# Minibinder designs against a DUF4783 domain-containing protein from Cytophagales

Target sequence: MKKMIAPLYTFILTIIMVTAYPAIAQNKIIDEIIPIFKTGSSKDLVKYFNTTVELNMNGLQGDFSKNQAEVVVRDFFKKNPPTDFQIVHQGESGSNIKYYIAYYVSNEHNFRVLIKTKGPKDKPIIYGLEFKKD

Starting binder sequence: MLSKKEKLEKLLKELKELEEEAKKEGLSPEKIADKIIKIFWDLDLFSLSPAAEAIISYLIKSIANGSKDPDADKVKEIFEKYVNQ

Co-folded model of the target and the binder:
Amino acid sequence: MKKMIAPLYTFILTIIMVTAYPAIAQNKIIDEIIPIFKTGSSKDLVKYFNTTVELNMNGLQGDFSKNQAEVVVRDFFKKNPPTDFQIVHQGESGSNIKYYIAYYVSNEHNFRVLIKTKGPKDKPIIYGLEFKKD
Amino acid sequence: MLSKKEKLEKLLKELKELEEEAKKEGLSPEKIADKIIKIFWDLDLFSLSPAAEAIISYLIKSIANGSKDPDADKVKEIFEKYVNQ
């Protein structure tokens, strides 16, 4: 029996959250979004966008139509090709809003990512997407 | 770069200002939660993982249950336990 207090408790909770999320299996954003970010496909990502989406792509900030948002994200992915993408935290804000914190890894820079979604779990819609350099 | 104590002070200030704005403007629970997420994002508080998770969970549960005012003393208590160990 280990007598670890805060570090072990934090480590165990993090492990449980990571392992439990795949077991939940109904988190469609995680199962479908991670590959999209890992490949840098703006065309696939835009399919999840709201009609208007709040973007901040490393300082390029605004409310964009779905089509304009794809152009902005495509330019970002071209300049910062991804090599990895990991969701490190997620939560809910009421029955309809979820948020995700992730790391986006590229060759020259790493970014922290905030993804905000709304709608039912089987039809999530991205209404906010922010990247900032880590 | 802000210290953990400075982040707590800014968090409490931002939450107080949000409470006043929410009462004045009649913000919906959805918009209040969105602004809380933004405050935590802007202060880089998600990197304080146990404290951030506990505070955000408490705040979001309070809003979802229709609580009028998040208990700032509870937020401070959680954060201080984590920061001052």
């Amino acid at each position: 029996m280990k007598k670890m207090i805060a570090p072990l408790y934090t480590f165990i909770l993090t492990i449980i959250m990571v392992t439990a999320y795949p077991a939940i299996a109904q988190n469609k954003i995680i199962d479908e979004i991670i590959p999209i970010f890992k490949t840098g496909s703006s065309k696939d990502l835009v399919k999840y966008f709201n009609t208007t989406v709040e973007l901040n792509m490393n300082g390029l900030q605004g409310d964009f139509s779905k089509n304009q948002a794809e152009v902005v994200v495509r330019d970002f992915f071209k300049k910062n090709p991804p090599t990895d993408f990991q969701i490190v935290h997620q939560g809910e804000s009421g029955s309809n809003i979820k948020y995700y914190i992730a790391y986006y890894v590229s060759n020259e820079h790493n970014f922290r990512v905030l993804i905000k979604t709304k709608g039912p779990k089987d039809k999530p819609i991205i209404y906010g997407l922010e990247f900032k350099k880590d | 770069m802000l210290s953990k104590k400075e982040k707590l002070e800014k968090l409490l200030k931002e939450l107080k200002e949000l409470e006043e704005e929410a009462k004045k403007e009649g913000l919906s629970p959805e918009k209040i939660a969105d602004k809380i997420i933004k405050i935590f994002w802007d202060l880089d508080l998600f990197s304080l993982s146990p404290a951030a998770e506990a505070i955000i969970s408490y705040l979001i549960k309070s809003i979802a249950n229709g609580s009028k005012d998040p208990d700032a003393d509870k937020v401070k208590e959680i954060f201080e336990k984590y920061v001052n160990q």

All structures and binding outcomes here were computed by a prediction model rather than measured.

## Helix 2 and the contacts around target His89

Design 1 made Lys38Gln and Glu53Asp in the starting binder, the first parent. Lys38, in helix 2, had formed a salt bridge with target Glu130, and Glu53, in helix 3, had rested against target His89. Predicted binding improved. Gln38 hydrogen-bonded to target Lys116 and Glu130, Asp53 added a hydrogen bond to His89, and binder Asp34 gained packing against target Tyr127. An amide can both donate and accept hydrogen bonds, which may suit a spot between opposite charges. Both mutations were carried forward.

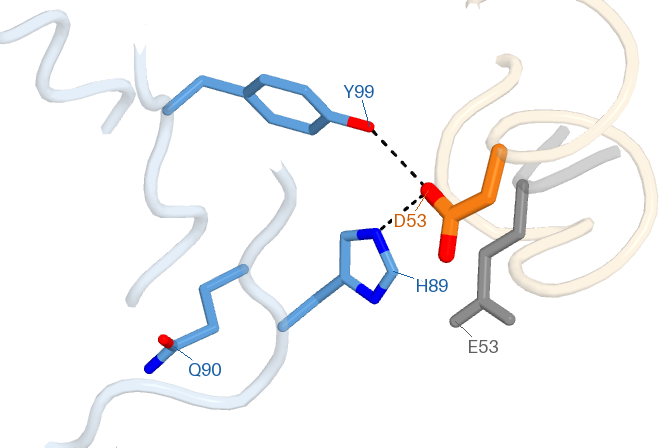
Glu53Asp near target His89 and Tyr99, with the old binder overlaid on the new pose and the old side chain gray, the new one orange and target residues blue. Each close-up shows one of several predicted models, with close polar atoms joined by dashes; the text goes by what most predictions agree on, which may be fewer bonds.

Design 2 combined Asp34Ser and Ile37Val in helix 2. Asp34 had made a salt bridge with target Lys116 and a hydrogen bond to Tyr127, while Ile37 had packed against target Tyr99, Leu114 and Lys116. This variant was predicted to bind far more weakly than the parent. Ser34 kept only a hydrogen bond to Lys116, and Val37 no longer reached that lysine. Both side chains were probably too short, and serine also lacked the charge.

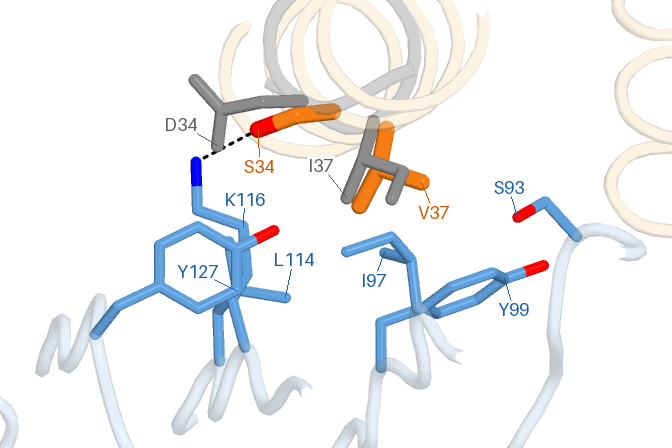
Asp34Ser and Ile37Val with target Tyr99, Leu114, Lys116 and Tyr127.

Design 3 paired Asp34Glu, at the same Lys116 and Tyr127 site, with Ile60His in helix 3, where isoleucine had touched target Ser93. The prediction placed it below the parent. Glu34 kept the salt bridge but lost the Tyr127 hydrogen bond, His60 still touched Ser93, and binder Ile37 lost target Leu114. Position 34 may need aspartate's length as well as its charge, though the histidine could share the blame.

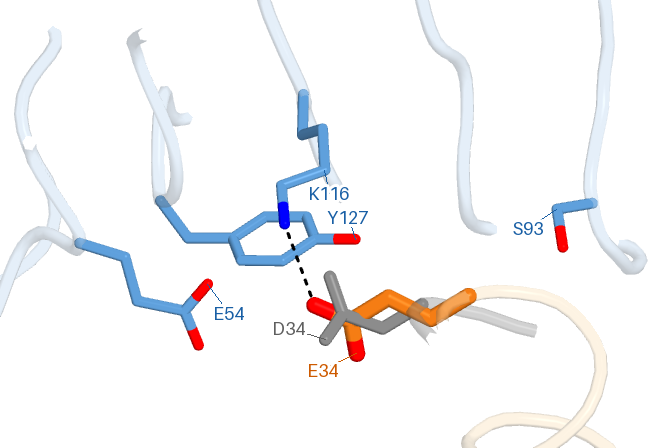
Asp34Glu with target Glu54, Lys116 and Tyr127.

Design 4 introduced the loop mutations Ser49Thr and Pro70Phe. Ser49 had hydrogen-bonded to target His89, and Pro70 had no lasting contact with the target. The pair raised predicted binding. Thr49 packed against His89 in place of the hydrogen bond, perhaps helped by its extra methyl group, while Phe70 made no stable contact. The contacts did not clearly explain the gain. This design became the parent.

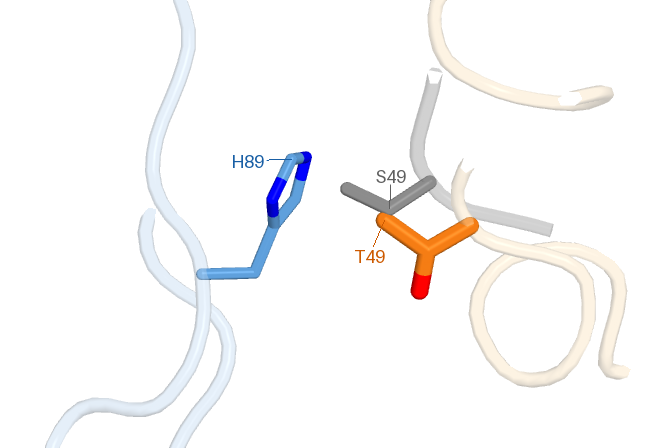
Ser49Thr beside target His89.

Design 5 replaced two acidic residues of helix 2 through Glu30Gln and Asp42Ile. Glu30 had lain against target Ile97, and Asp42 had sat near the like charge of target Glu130. Computed binding deteriorated sharply. Gln30 stayed on Ile97 and Ile42 grazed target Lys132, but binder Asp34 and Ile37 lost their packing against Tyr127 and Lys116, respectively. Any relief of repulsion seemed to be outweighed by a looser fit along the helix.

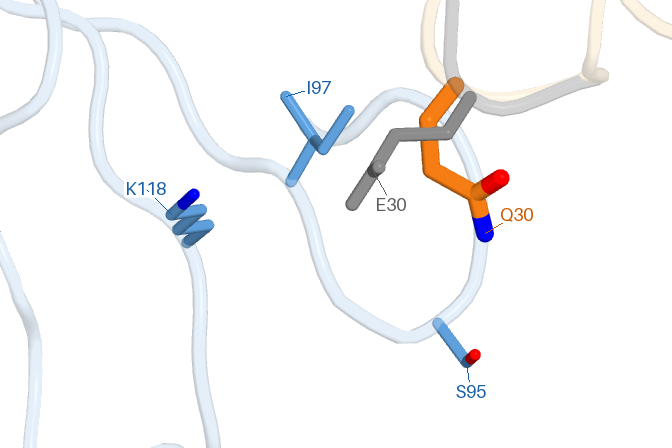
Glu30Gln with target Ser95, Ile97 and Lys118.

## Helix 3 and the regions around target Ser93 and Ile101

Design 6 combined Asp53Glu with Val83Lys. Asp53 had hydrogen-bonded to target His89, while Val83, in helix 4, had no steady contact. The variant was about equal to the parent in predicted binding. Glu53 packed against His89 without the hydrogen bond, suggesting that this bond was dispensable, and Lys83 found no partner.

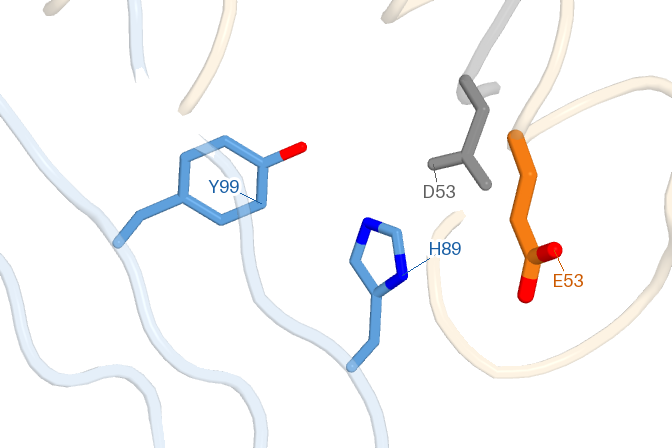
Asp53Glu with target His89 and Tyr99.

Design 7 joined Asp53Glu, again at the His89 contact, to Ser57Asp, a helix 3 position with no regular partner on the target. Modelling put it level with the parent. Glu53 both packed against and hydrogen-bonded to His89, Asp57 stayed unengaged, and binder Ile56 picked up target Tyr99. Either acid seemed able to serve the histidine.

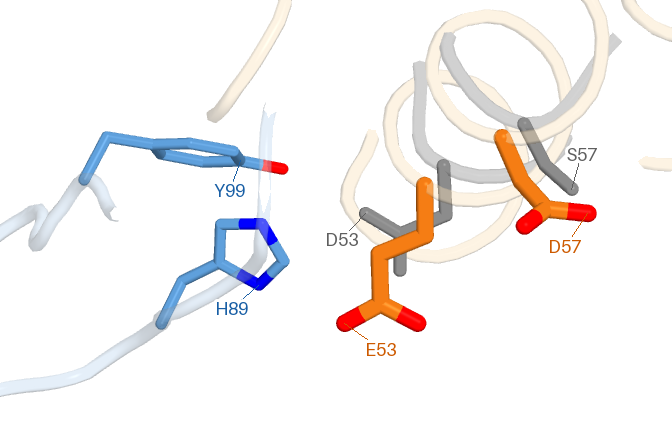
Asp53Glu and Ser57Asp near target His89 and Tyr99.

Design 8 carried Phe46His and Ile60Val. The loop residue Phe46 had packed against target His89, Tyr99 and Ile101, and Ile60 against Ser93. These mutations left predicted binding essentially intact. His46 lay against target Ile101 and Arg112, Val60 retained Ser93, and binder Ile56 again gained Tyr99. A large hydrophobic ring at position 46 was apparently unnecessary.

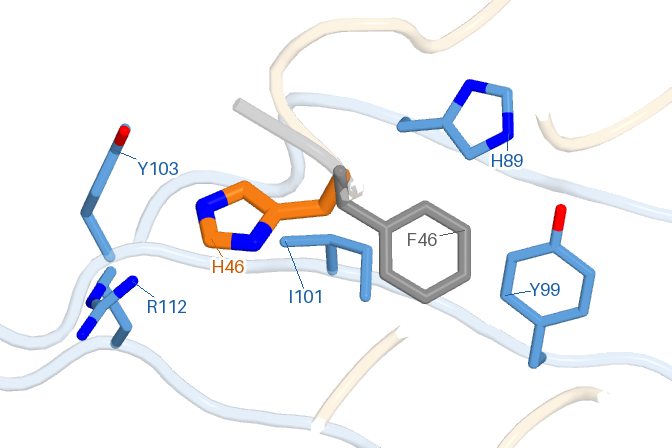
Phe46His among target His89, Tyr99, Ile101 and Arg112.

Design 9 made Pro29Phe and Glu30Arg in helix 2, where Pro29 had brushed target Ser95 and Glu30 had packed against Ile97. Predicted binding deteriorated greatly. Phe29 reached target Ser93 and Gly94, but Arg30 made only glancing contact with Ser95 and Ile97. Binder Asp34 lost its packing against Tyr127, and Ile37 lost Leu114 and Lys116. The added bulk or the reversed charge may have unseated the helix.

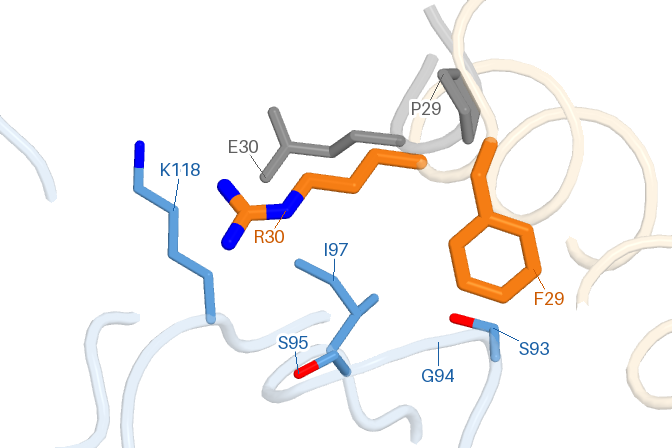
Pro29Phe and Glu30Arg with target Ser93, Gly94, Ser95 and Ile97.

Design 10 combined Phe46Asn and Ile60Leu, altering the ring that lay on target His89, Tyr99 and Ile101 and the side chain that touched Ser93. The variant was a stronger predicted binder than the parent. Asn46 kept only Ile101, but Leu60 packed against target Glu92, Ser93 and Tyr99 and made a backbone hydrogen bond with Ser93. Elsewhere, binder Asp44 gained a salt bridge to target Lys132, Asp53 packed against His89, and Ile56 against Tyr99. Leucine branches farther from the backbone than isoleucine, which may have let helix 3 settle better, although neither mutation was tested alone. Both were kept in the new parent.

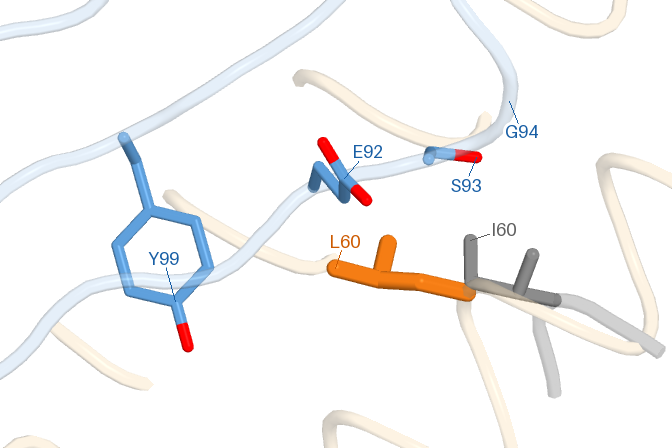
Ile60Leu with target Glu92, Ser93, Gly94 and Tyr99.

## Target His89 and the binder's periphery

Design 11 paired Glu25Asn, at a helix 1 position without a steady contact, with Asp53Glu, where aspartate had both packed against and hydrogen-bonded to target His89. Its computed standing was level with the parent's. Glu53 preserved both interactions and Asn25 gained none, so the interface had little reason to respond.

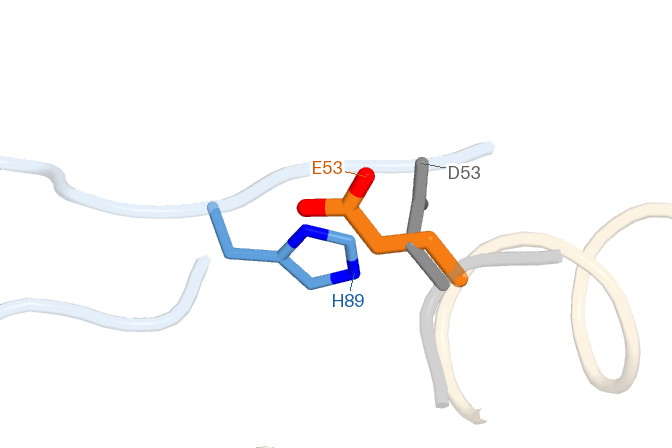
Asp53Glu next to target His89.

Design 12 took Asp53Glu at the His89 contact together with Lys76Arg in helix 4, where the lysine had not engaged the target. Introducing them left predicted binding about the same. Glu53 held His89 and Arg76 remained free. Binder Asp44 lost its salt bridge to Lys132 and Asn46 lost Ile101, suggesting that these loop contacts were secondary.

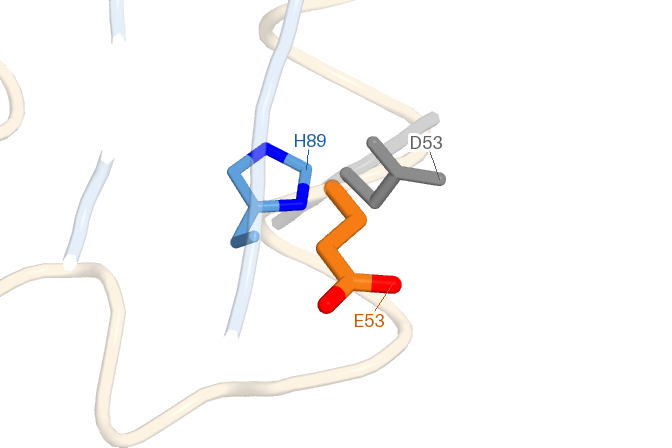
Asp53Glu and target His89.

Design 13 combined Asp42Asn, at the acid near target Glu130, with Asp53Glu at His89. Modelled binding remained comparable. Asn42 lightly touched target Lys132, and Glu53 packed against His89 without a hydrogen bond. Removing the like charge brought no evident benefit, so that repulsion was probably mild.

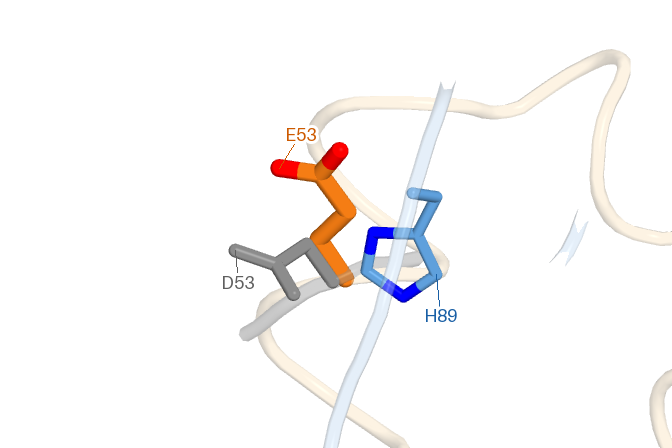
Asp53Glu alongside target His89.

Design 14 repeated Asp53Glu and Ser57Asp on the current parent, in which Asp53 held target His89 and Ser57 still lacked a partner. The variant was predicted to bind much like the parent. Glu53 kept the His89 interactions, Asp57 made no lasting contact, and the loss of binder Asp44's bridge to Lys132 again appeared tolerable.

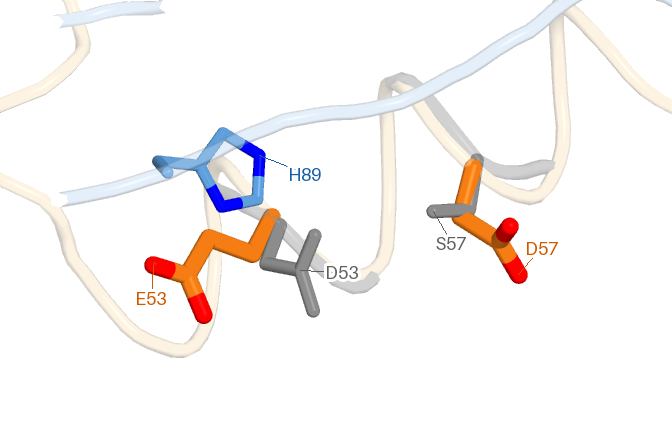
Asp53Glu and Ser57Asp with target His89.

## Helix 2 against the target's strands

Design 15 carried Glu30Gln and Asp34Leu. In this parent, Glu30 had hydrogen-bonded to target Asn96 and packed against Ile97, while Asp34 had held Lys116 and Tyr127. The prediction placed it far below the parent. The pose shifted, with Gln30 against target Ser93 and Ile97 and Leu34 against Ile97 and Tyr99. Binder Thr49 gained His89, but Ile37 lost Leu114 and Lys116, and Trp41 lost Ile101. Leucine could not replace aspartate's polar bonds, which probably helped to position the whole helix.

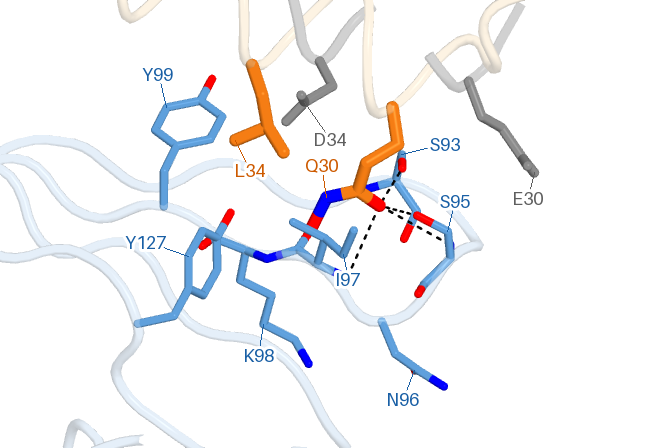
Glu30Gln and Asp34Leu near target Asn96, Ile97, Tyr99 and Tyr127, with the old binder overlaid on the new pose.

Design 16 made Trp41Phe and Leu60Ile. Trp41 had packed against target Ile101, Arg112, Val113, Leu114, Glu130 and Lys132, with a hydrogen bond to Glu130 and a backbone one with Lys132. Leu60 had covered Glu92, Ser93 and Tyr99. The mutations lowered predicted binding. Phe41 touched the same residues but traded those hydrogen bonds for a backbone one with Arg112, and Ile60 kept only Ser93. Packing also rearranged around binder Glu30, Asp34, Ile37 and Asn46. The missing indole NH and the reduced reach at position 60 were both plausible causes.

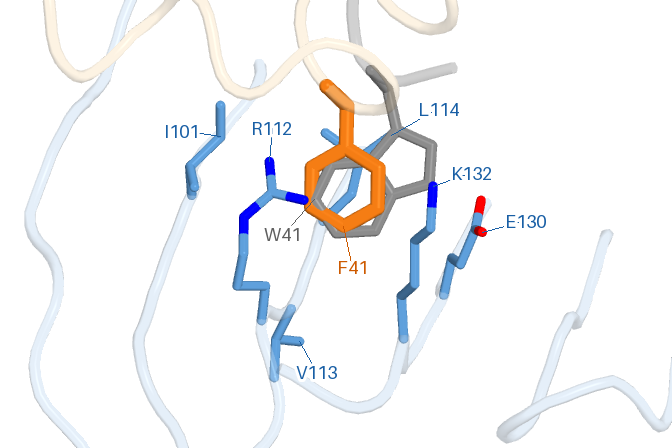
Trp41Phe among target Ile101, Arg112, Leu114, Glu130 and Lys132.

## What the predictions favor

The best overall was design 10, carrying Lys38Gln, Phe46Asn, Ser49Thr, Glu53Asp, Ile60Leu and Pro70Phe. It was predicted to bind far better than the starting binder, with a confidently modelled interface.

Final binder sequence: MLSKKEKLEKLLKELKELEEEAKKEGLSPEKIADKIIQIFWDLDLNSLTPAADAIISYLLKSIANGSKDFDADKVKEIFEKYVNQ

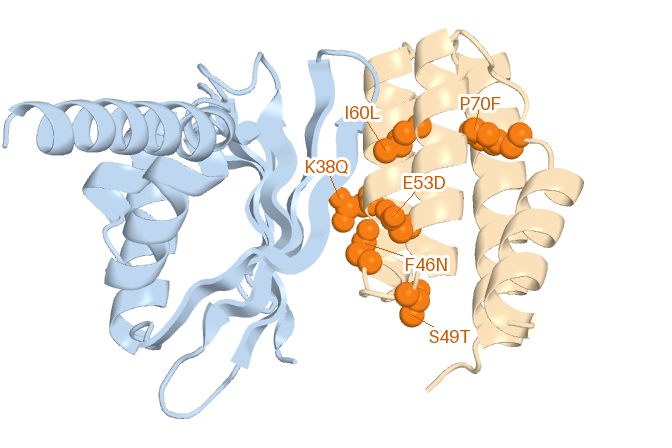
The final complex, with the target pale blue, the binder pale orange and the side chains that differ from the start shown as orange spheres.

The predictions favored a closely fitted helix 2 on the target's strands. Binder Glu30 lay on Ile97, the short acid Asp34 held Lys116 and Tyr127, and the hydrophobic Ile37 covered Tyr99 and Leu114. The amide of Gln38 linked Lys116 and Glu130, while Trp41 supplied a broad ring and a donor for Glu130. In helix 3, they favored leucine at position 60 against target Glu92, Ser93 and Tyr99, and accepted either acid at position 53 beside His89. Binder position 46 tolerated polar side chains, and substitutions at positions 25, 57, 76 and 83 had little apparent effect.

The changes to avoid, on these predictions, were removing or reversing the charge at binder position 30, replacing Asp34, and shrinking Ile37 or Trp41. Because mutations always came in pairs, these preferences remain inferences, best supported at positions 30 and 34, where every design with a substitution was predicted to bind worse.